The starting design is an 89-residue helical minibinder, and its target is a YD repeat-containing protein from an unclassified Prevotella.

Target sequence: MRKVVFSILLLMSLSANAQQRQISYVETSSSGSWYHVYDTNGKKITTLAQQSVGELIGWSAEIIVTKSGSWYKILDPQGKTLKTMSEQTLGTVISVSGNTFTSRSGNWISIYDKTGRKISSRPAN

Starting design: NGLSEEERRRRDERLLRRLIRAFRAFVREVAREALEDYETPEERLEYLLRPASNFFDAVADSGILSPSALARFKREREKAVAEALRELA

Computed backbone of the complex, before any changes:
């Protein structure tokens, strides 16, 4: 127990200096249980569990968007949750690009940054 | 919701057991990937521990588990990770 806790704390300290990596693609395993996240060199950055993050909605080089029940999650390339936002707030996420994602709620199209801050909002005409 | 206390307790127990099973399967898969894809103990440790921590944080942040169930999940997570670390050594 103490050895595991010490290892976890040590890893957290080392990870504070982790280099930023960009996503080349995200692959869903044949069983549907895992999402394998690859960088631009073809090396696996991390694996996500569908059971923990939910359905894969989309990704860009910078972020991953998933949905579990009525909750969207915005993840960094290493799978850390940057923000959790309700479907009631966002409606439907319709695209993911760069460090932003776009949603439609009723007659509104909104663009958010990766921390969930609304950048712009326009009527959907 | 209209569930009795006993029904709610049984539902929460089923959910906890399902999440523990999913977490154990996940840790086994990620440990296997660490052995295949990385060569040094330090790389393998980082590759295993970060996603294990992220899985736990995702569950904790979701609010799906009561505080007592989350404490139980934390203990089972520690056991599963310790088992996986022994396999990486």
């Amino acid at each position: 127990m103490r050895k595991v806790v010490f290892s976890i704390l040590l890893l957290m300290s080392l990870s504070a200096n982790a280099q930023q990596r960009q996503i080349s693609y995200v692959e869903t395993s044949s069983s549907g249980s895992w999402y394998h996240v690859y960088d631009t060199n073809g090396k696996k950055i991390t694996t996500l569990a569908q059971q923990s993050v939910g359905e894969l909605i989309g990704w860009s080089a910078e972020i991953i968007v998933t949905k579990s029940g009525s909750w969207y999650k915005i993840l960094d390339p290493q799978g850390k949750t940057l923000k959790t936002m309700s479907e009631q707030t966002l409606g439907t996420v319709i695209s993911v690009s760069g460090n932003t994602f776009t949603s439609r709620s009723g007659n509104w199209i909104s663009i958010y940054d990766k921390t969930g801050r609304k950048i712009s909002s326009r009527p959907a005409n | 919701n209209g569930l009795s206390e006993e029904e709610r307790r049984r539902r929460d127990e089923r959910l906890l057991r399902r999440l523990i099973r999913a977490f154990r399967a996940f840790v086994r898969e990620v440990a296997r990937e660490a052995l295949e894809d990385y060569e040094t103990p330090e790389e393998r440790l980082e590759y295993l521990l970060r996603p294990a921590s992220n899985f736990f944080d995702a569950v904790a942040d979701s609010g799906i588990l009561s505080p007592s169930a989350l404490a139980r999940f934390k203990r089972e997570r520690e056991k599963a990770v310790a088992e996986a670390l022994r396999e990486l050594a």

The binder lays its first two helices across the target's strands and neighboring loops. On the first helix, F26 rests against the target's W34, T47, L48 and A49, with the acidic E29, E33 and D37 following along the same face. On the second, Y47 covers the target's K44 to T47, R50 and N54 meet the loop at Q78 and G79, and F55 and A58 sit against S52.

All structures and binding effects here come from computation, not measurement. Each variant is built on the best design so far, the template, and compared with it.

Does E29W help or hurt? It is predicted to hurt badly. The binder's E29 lies against the target's W34. Pairing one indole with another might seem attractive, but the variant has no reliable pose, perhaps because the rigid ring needs more room than this spot offers.

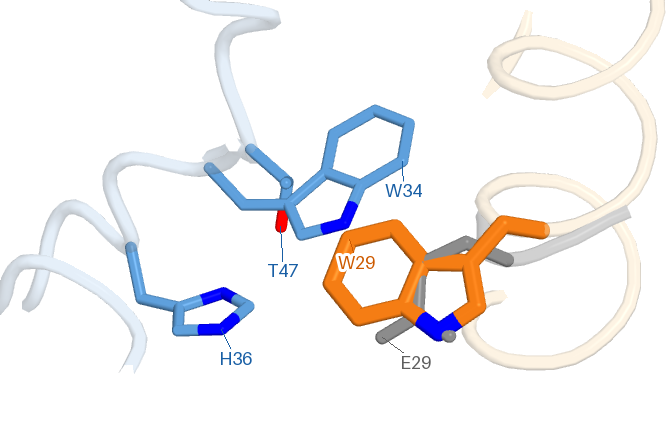
E29W near the target's W34, H36 and T47, with the old side chain gray, the new one orange and target residues blue. Only one of the repeated predictions is pictured each time, with dashes for its possible hydrogen bonds; the text goes by what most predictions agree on, which may be fewer bonds.

Is the binder improved by Y47L? It appears not; predicted binding worsens. The tyrosine covers the target's K44, I45 and T46 and hydrogen-bonds to T47, whereas leucine keeps only K44. The pose shifts, and although the binder's E43 finds a salt bridge with the target's K43, its E33 loses a hydrogen bond to T47. A broad ring probably spans this strand better than a short, branched chain.

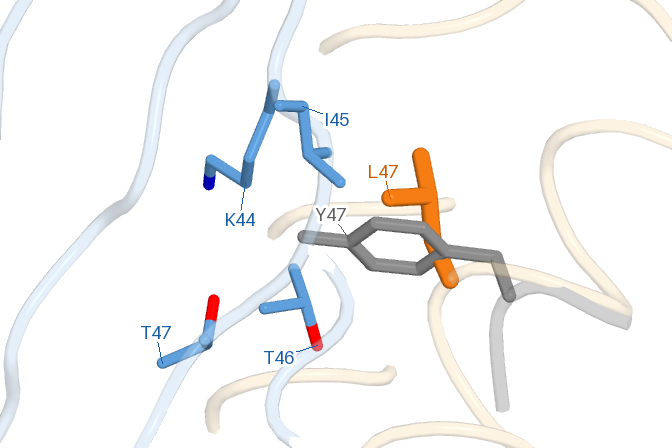
Y47L beside the target's K44, I45, T46 and T47.

Is binding impaired by Y38E+L49I? Yes, severely, according to the prediction. The binder's loop residue Y38 leans on the target's K43 and hydrogen-bonds to the backbone of K44, while its L49 has no lasting contact. Glutamate might suit those lysines, yet no dependable pose emerges, and we cannot say which substitution is responsible.

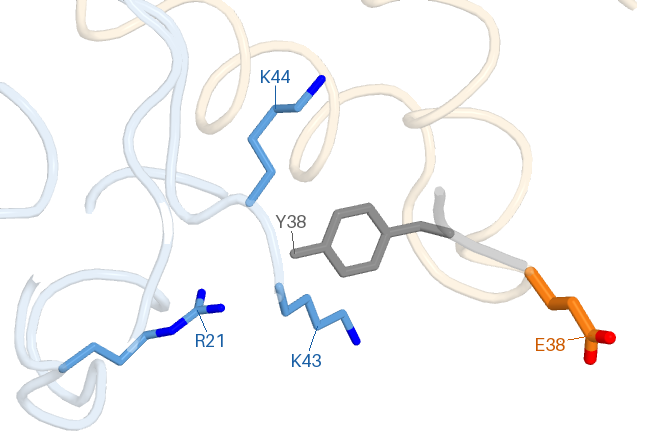
Y38E, overlaid on the earlier pose, with the target's R21, K43 and K44.

Could you tell me whether E29P improves affinity? No, computed affinity drops sharply. The glutamate's contact with the target's W34 gives way to an uncertain pose. Proline lacks the backbone NH that a helix needs, so it probably distorts the helix carrying the binder's F26 and E33.

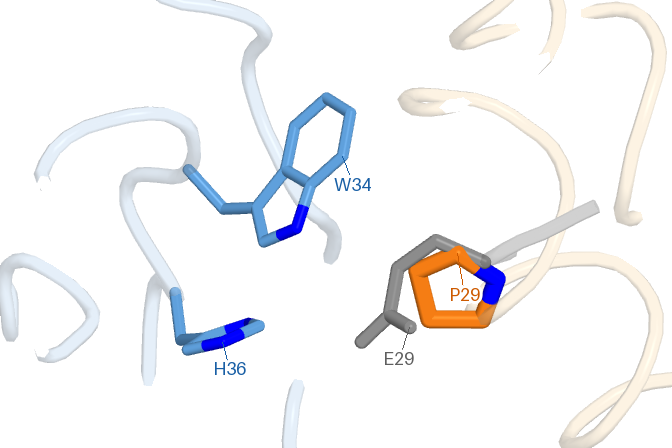
E29P, overlaid on the earlier pose, with the target's W34 and H36.

How does F26Q+D37S alter the interaction? The modelled interaction is greatly diminished, with no settled pose. Glutamine replaces the ring lying on the target's W34, T47, L48 and A49, and serine cannot make the aspartate's salt bridge to the target's K44. Either loss could matter, and this variant does not separate them.

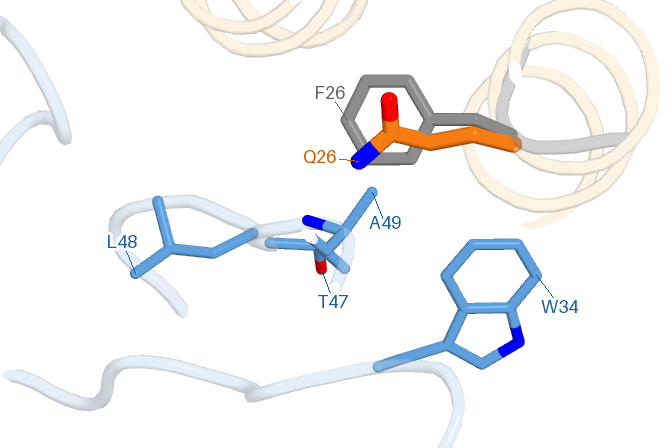
F26Q, overlaid on the earlier pose, with the target's W34, T47, L48 and A49.

Does N54W help or hurt? It hurts a great deal in the prediction. The binder's N54 hydrogen-bonds to the backbone of the target's Q78 and nestles against G79. With tryptophan, the binder cannot be placed reliably, which suggests that this close approach to the loop suits a compact polar group.

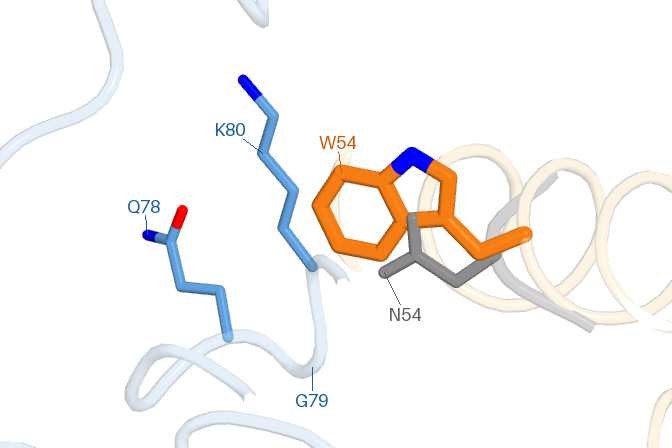
N54W at the target's Q78, G79 and K80.

Is the binder improved by E33D+Y47I? It appears not; computed binding is far worse, and the pose is lost. The binder's E33 hydrogen-bonds to the target's H36 and T47 and pairs with K44. Aspartate keeps the charge but shortens the reach, while isoleucine, like leucine earlier, removes the ring at binder position 47. Both are plausible causes.

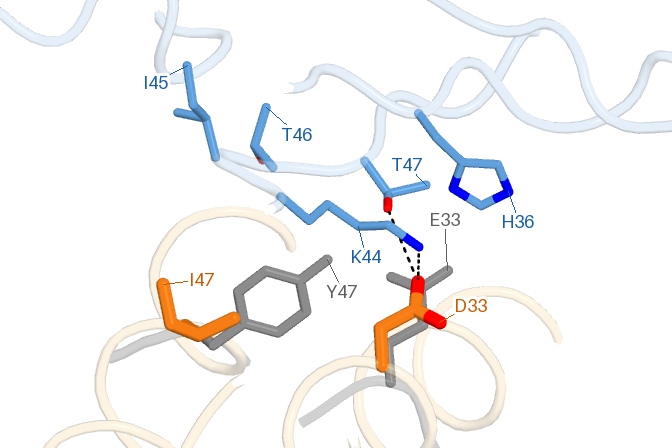
E33D+Y47I with the target's H36, K44, I45, T46 and T47.

Is binding impaired by E29Q+N54Q? Yes, it is predicted to be heavily impaired, with no credible pose. One substitution removes the charge beside the target's W34, and the other lengthens the amide that meets the backbone of the target's Q78. Both look conservative, but a hydrogen bond can be sensitive to a single extra carbon. This pair alone cannot assign the blame.

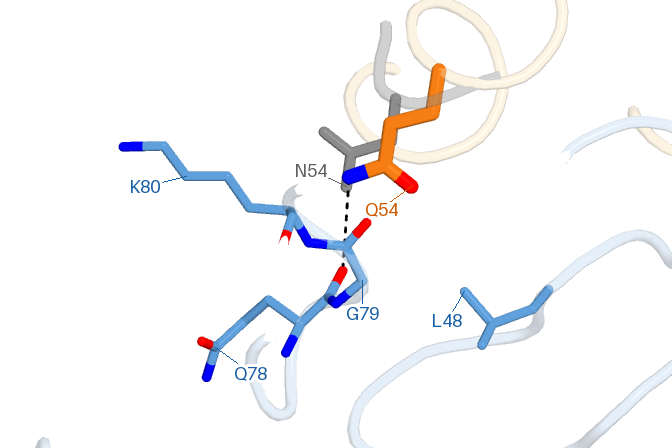
N54Q with the target's L48, Q78, G79 and K80.

Would you tell me whether L49M improves affinity? No, predicted affinity drops. Neither leucine nor methionine at this position in the binder's second helix touches the target consistently, so the contacts offer no explanation.

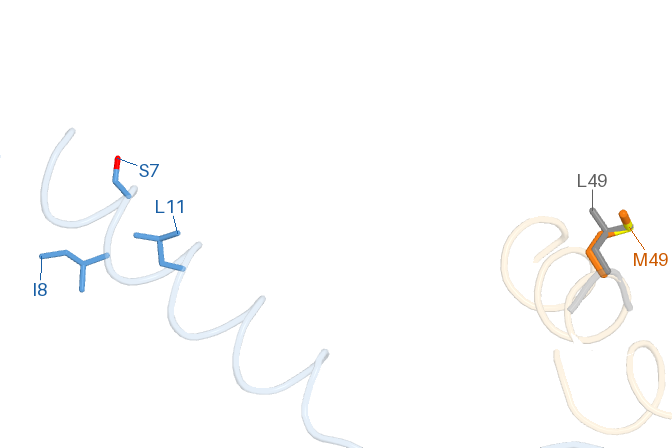
L49M with the target's S7, I8 and L11.

How does E29Q+L49Q alter the interaction? The computed interaction is diminished. The binder's Q29 still lies on the target's W34, and its position 49 still makes no regular contact. Losing a hydrophobic leucine might disturb the binder's own packing, but that is conjecture when two residues change together.

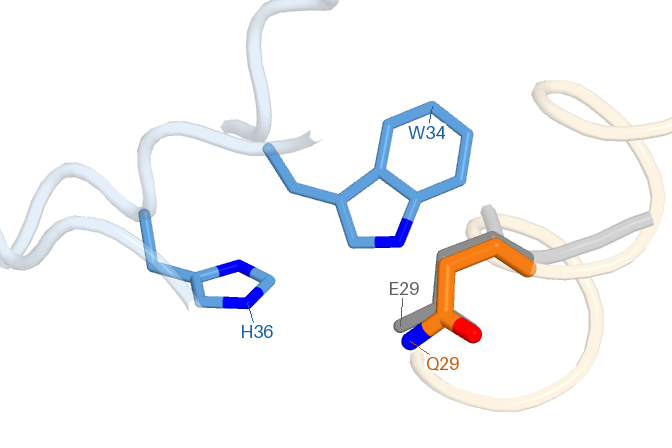
E29Q next to the target's W34 and H36.

Does L85F help or hurt? It is expected to hurt. This position in the binder's third helix has no persistent target contact with either side chain, yet the salt bridge from the binder's D37 to the target's K44 disappears. The larger ring may act indirectly, by nudging the other helices.

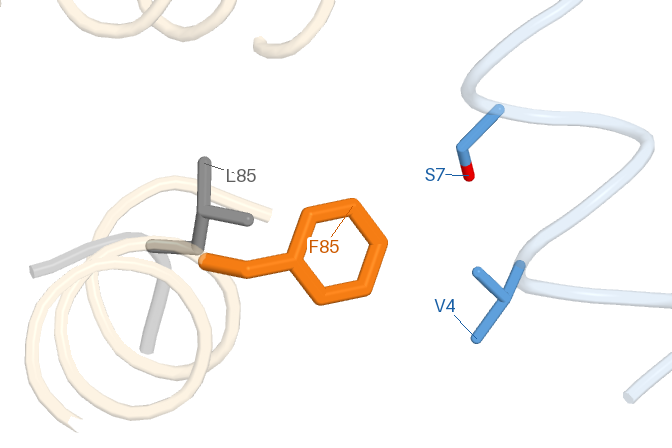
L85F with the target's V4 and S7.

Is the binder improved by F26W+L85F? It appears not; modelled binding worsens greatly, and no pose is trustworthy. Since L85F alone costs less, F26W probably adds to the damage. The patch formed by the target's W34, T47, L48 and A49 may fit a phenyl ring better than a larger indole.

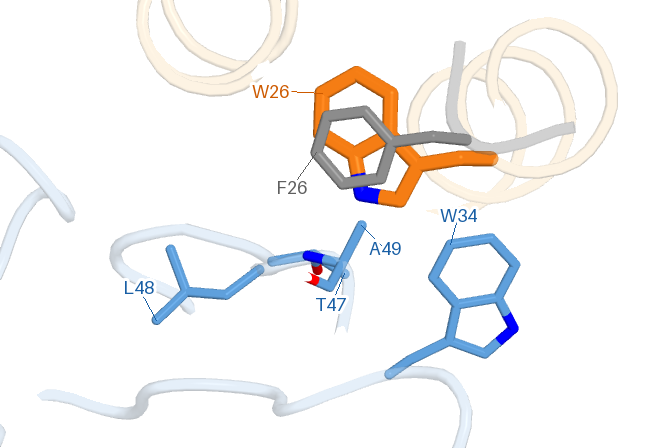
F26W with the target's W34, T47, L48 and A49.

Is binding impaired by P51N+A58N? Not at all; it is predicted to be enhanced. The binder's P51 only grazes the target's T46 and T47, whereas N51 hydrogen-bonds to T46 and the backbone of T47. Where the binder's A58 simply touches the target's S52, N58 also reaches V53 and hydrogen-bonds to T81. The binder's R50 gains hydrogen bonds to the target backbone at I45 and Q78.

Short amides seem well matched to these exposed polar groups, and removing proline may steady the helix, though neither substitution can take sole credit. This variant becomes the template.

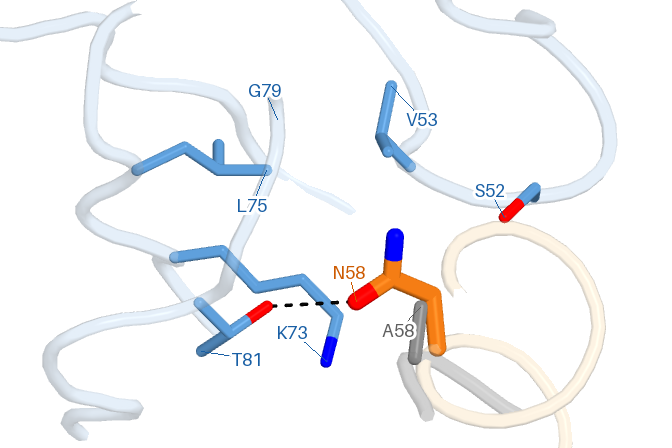
A58N with the target's S52, V53, K73, L75, G79 and T81.

Can you tell me whether Y47W improves affinity? Yes, predicted affinity improves. In this template the tyrosine covers the target's I45 and T46 and hydrogen-bonds to T47. Tryptophan gives up that bond but extends across K44 as well. The binder's N58 gains a hydrogen bond to the target backbone at G79, while its Y38 lets go of the target's R21, K43 and K44.

Set beside the leucine result, this suggests that aromatic surface matters more here than the hydroxyl. Y47W joins the template.

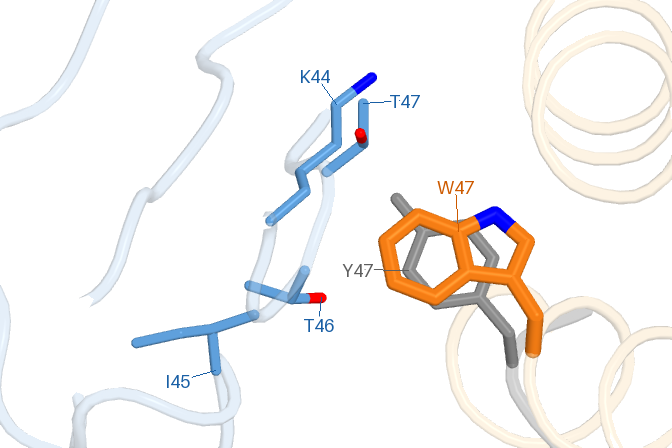
Y47W along the target's K44, I45, T46 and T47.

How does E29Q on its own alter the interaction? It leaves the predicted interaction essentially unaltered, so the template keeps E29. Glutamine lies on the target's W34 as glutamate does, suggesting that shape counts for more than charge. That casts suspicion on N54Q and L49Q in the earlier pairs, although those were built on a different template.

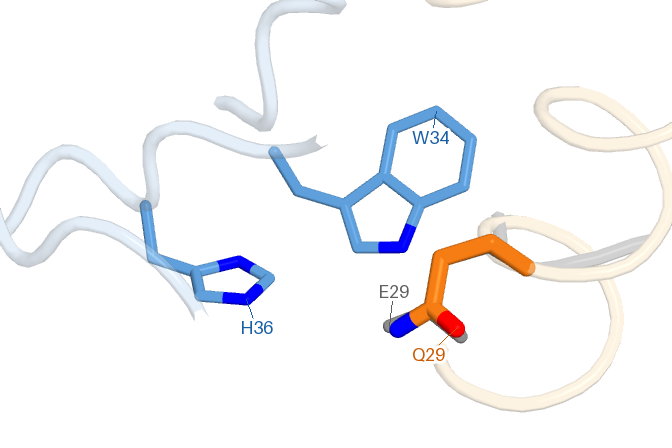
E29Q with the target's W34 and H36.

Does D61A help or hurt? Neither, in the prediction, and the template keeps D61. The aspartate forms a salt bridge with the target's K73 and a hydrogen bond to T84, and alanine loses both. Such contacts may bring little net benefit when water competes for the same groups.

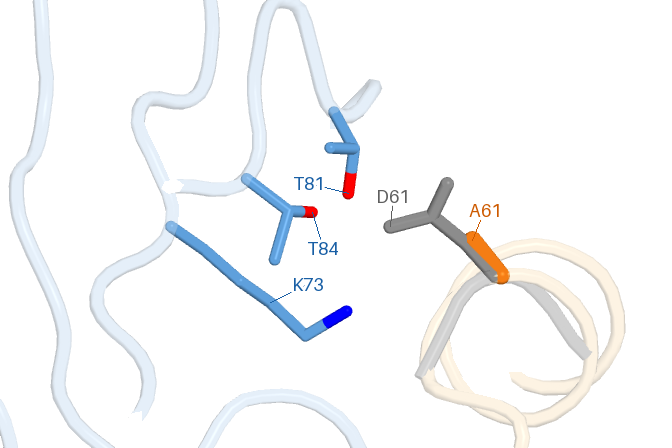
D61A with the target's K73, T81 and T84.

The best design overall is the starting sequence with Y47W+P51N+A58N. It has a confidently modelled interface and is predicted to bind better than the starting design.

Final design: NGLSEEERRRRDERLLRRLIRAFRAFVREVAREALEDYETPEERLEWLLRNASNFFDNVADSGILSPSALARFKREREKAVAEALRELA

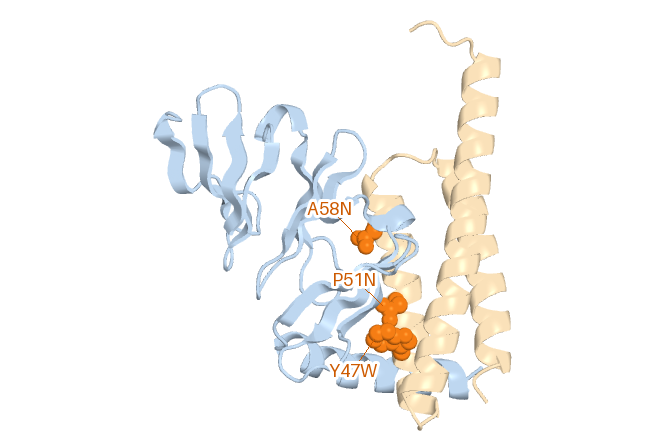
The final complex, with the target pale blue, the binder pale orange and the side chains that differ from the start as orange spheres.

What, then, does this target want? The predictions favor aromatic cover in two places: phenylalanine at binder position 26, on the target's W34 and T47 to A49, and tryptophan at binder position 47, along the target's K44 to T46. They also favor short amides on the second helix, with asparagines at 51, 54 and 58 meeting the target's threonine hydroxyls and exposed backbone. The binder's E33 and D37, facing the target's K44, are worth keeping, although neither is tested alone.

Binder position 29 accepts glutamate or glutamine, and the salt bridge at 61 looks dispensable. The predictions argue against tryptophan or proline at 29, a larger side chain at 54, and a branched aliphatic one at 47. They also favor leaving the binder's L49 and L85 alone, even though neither holds a steady contact with the target.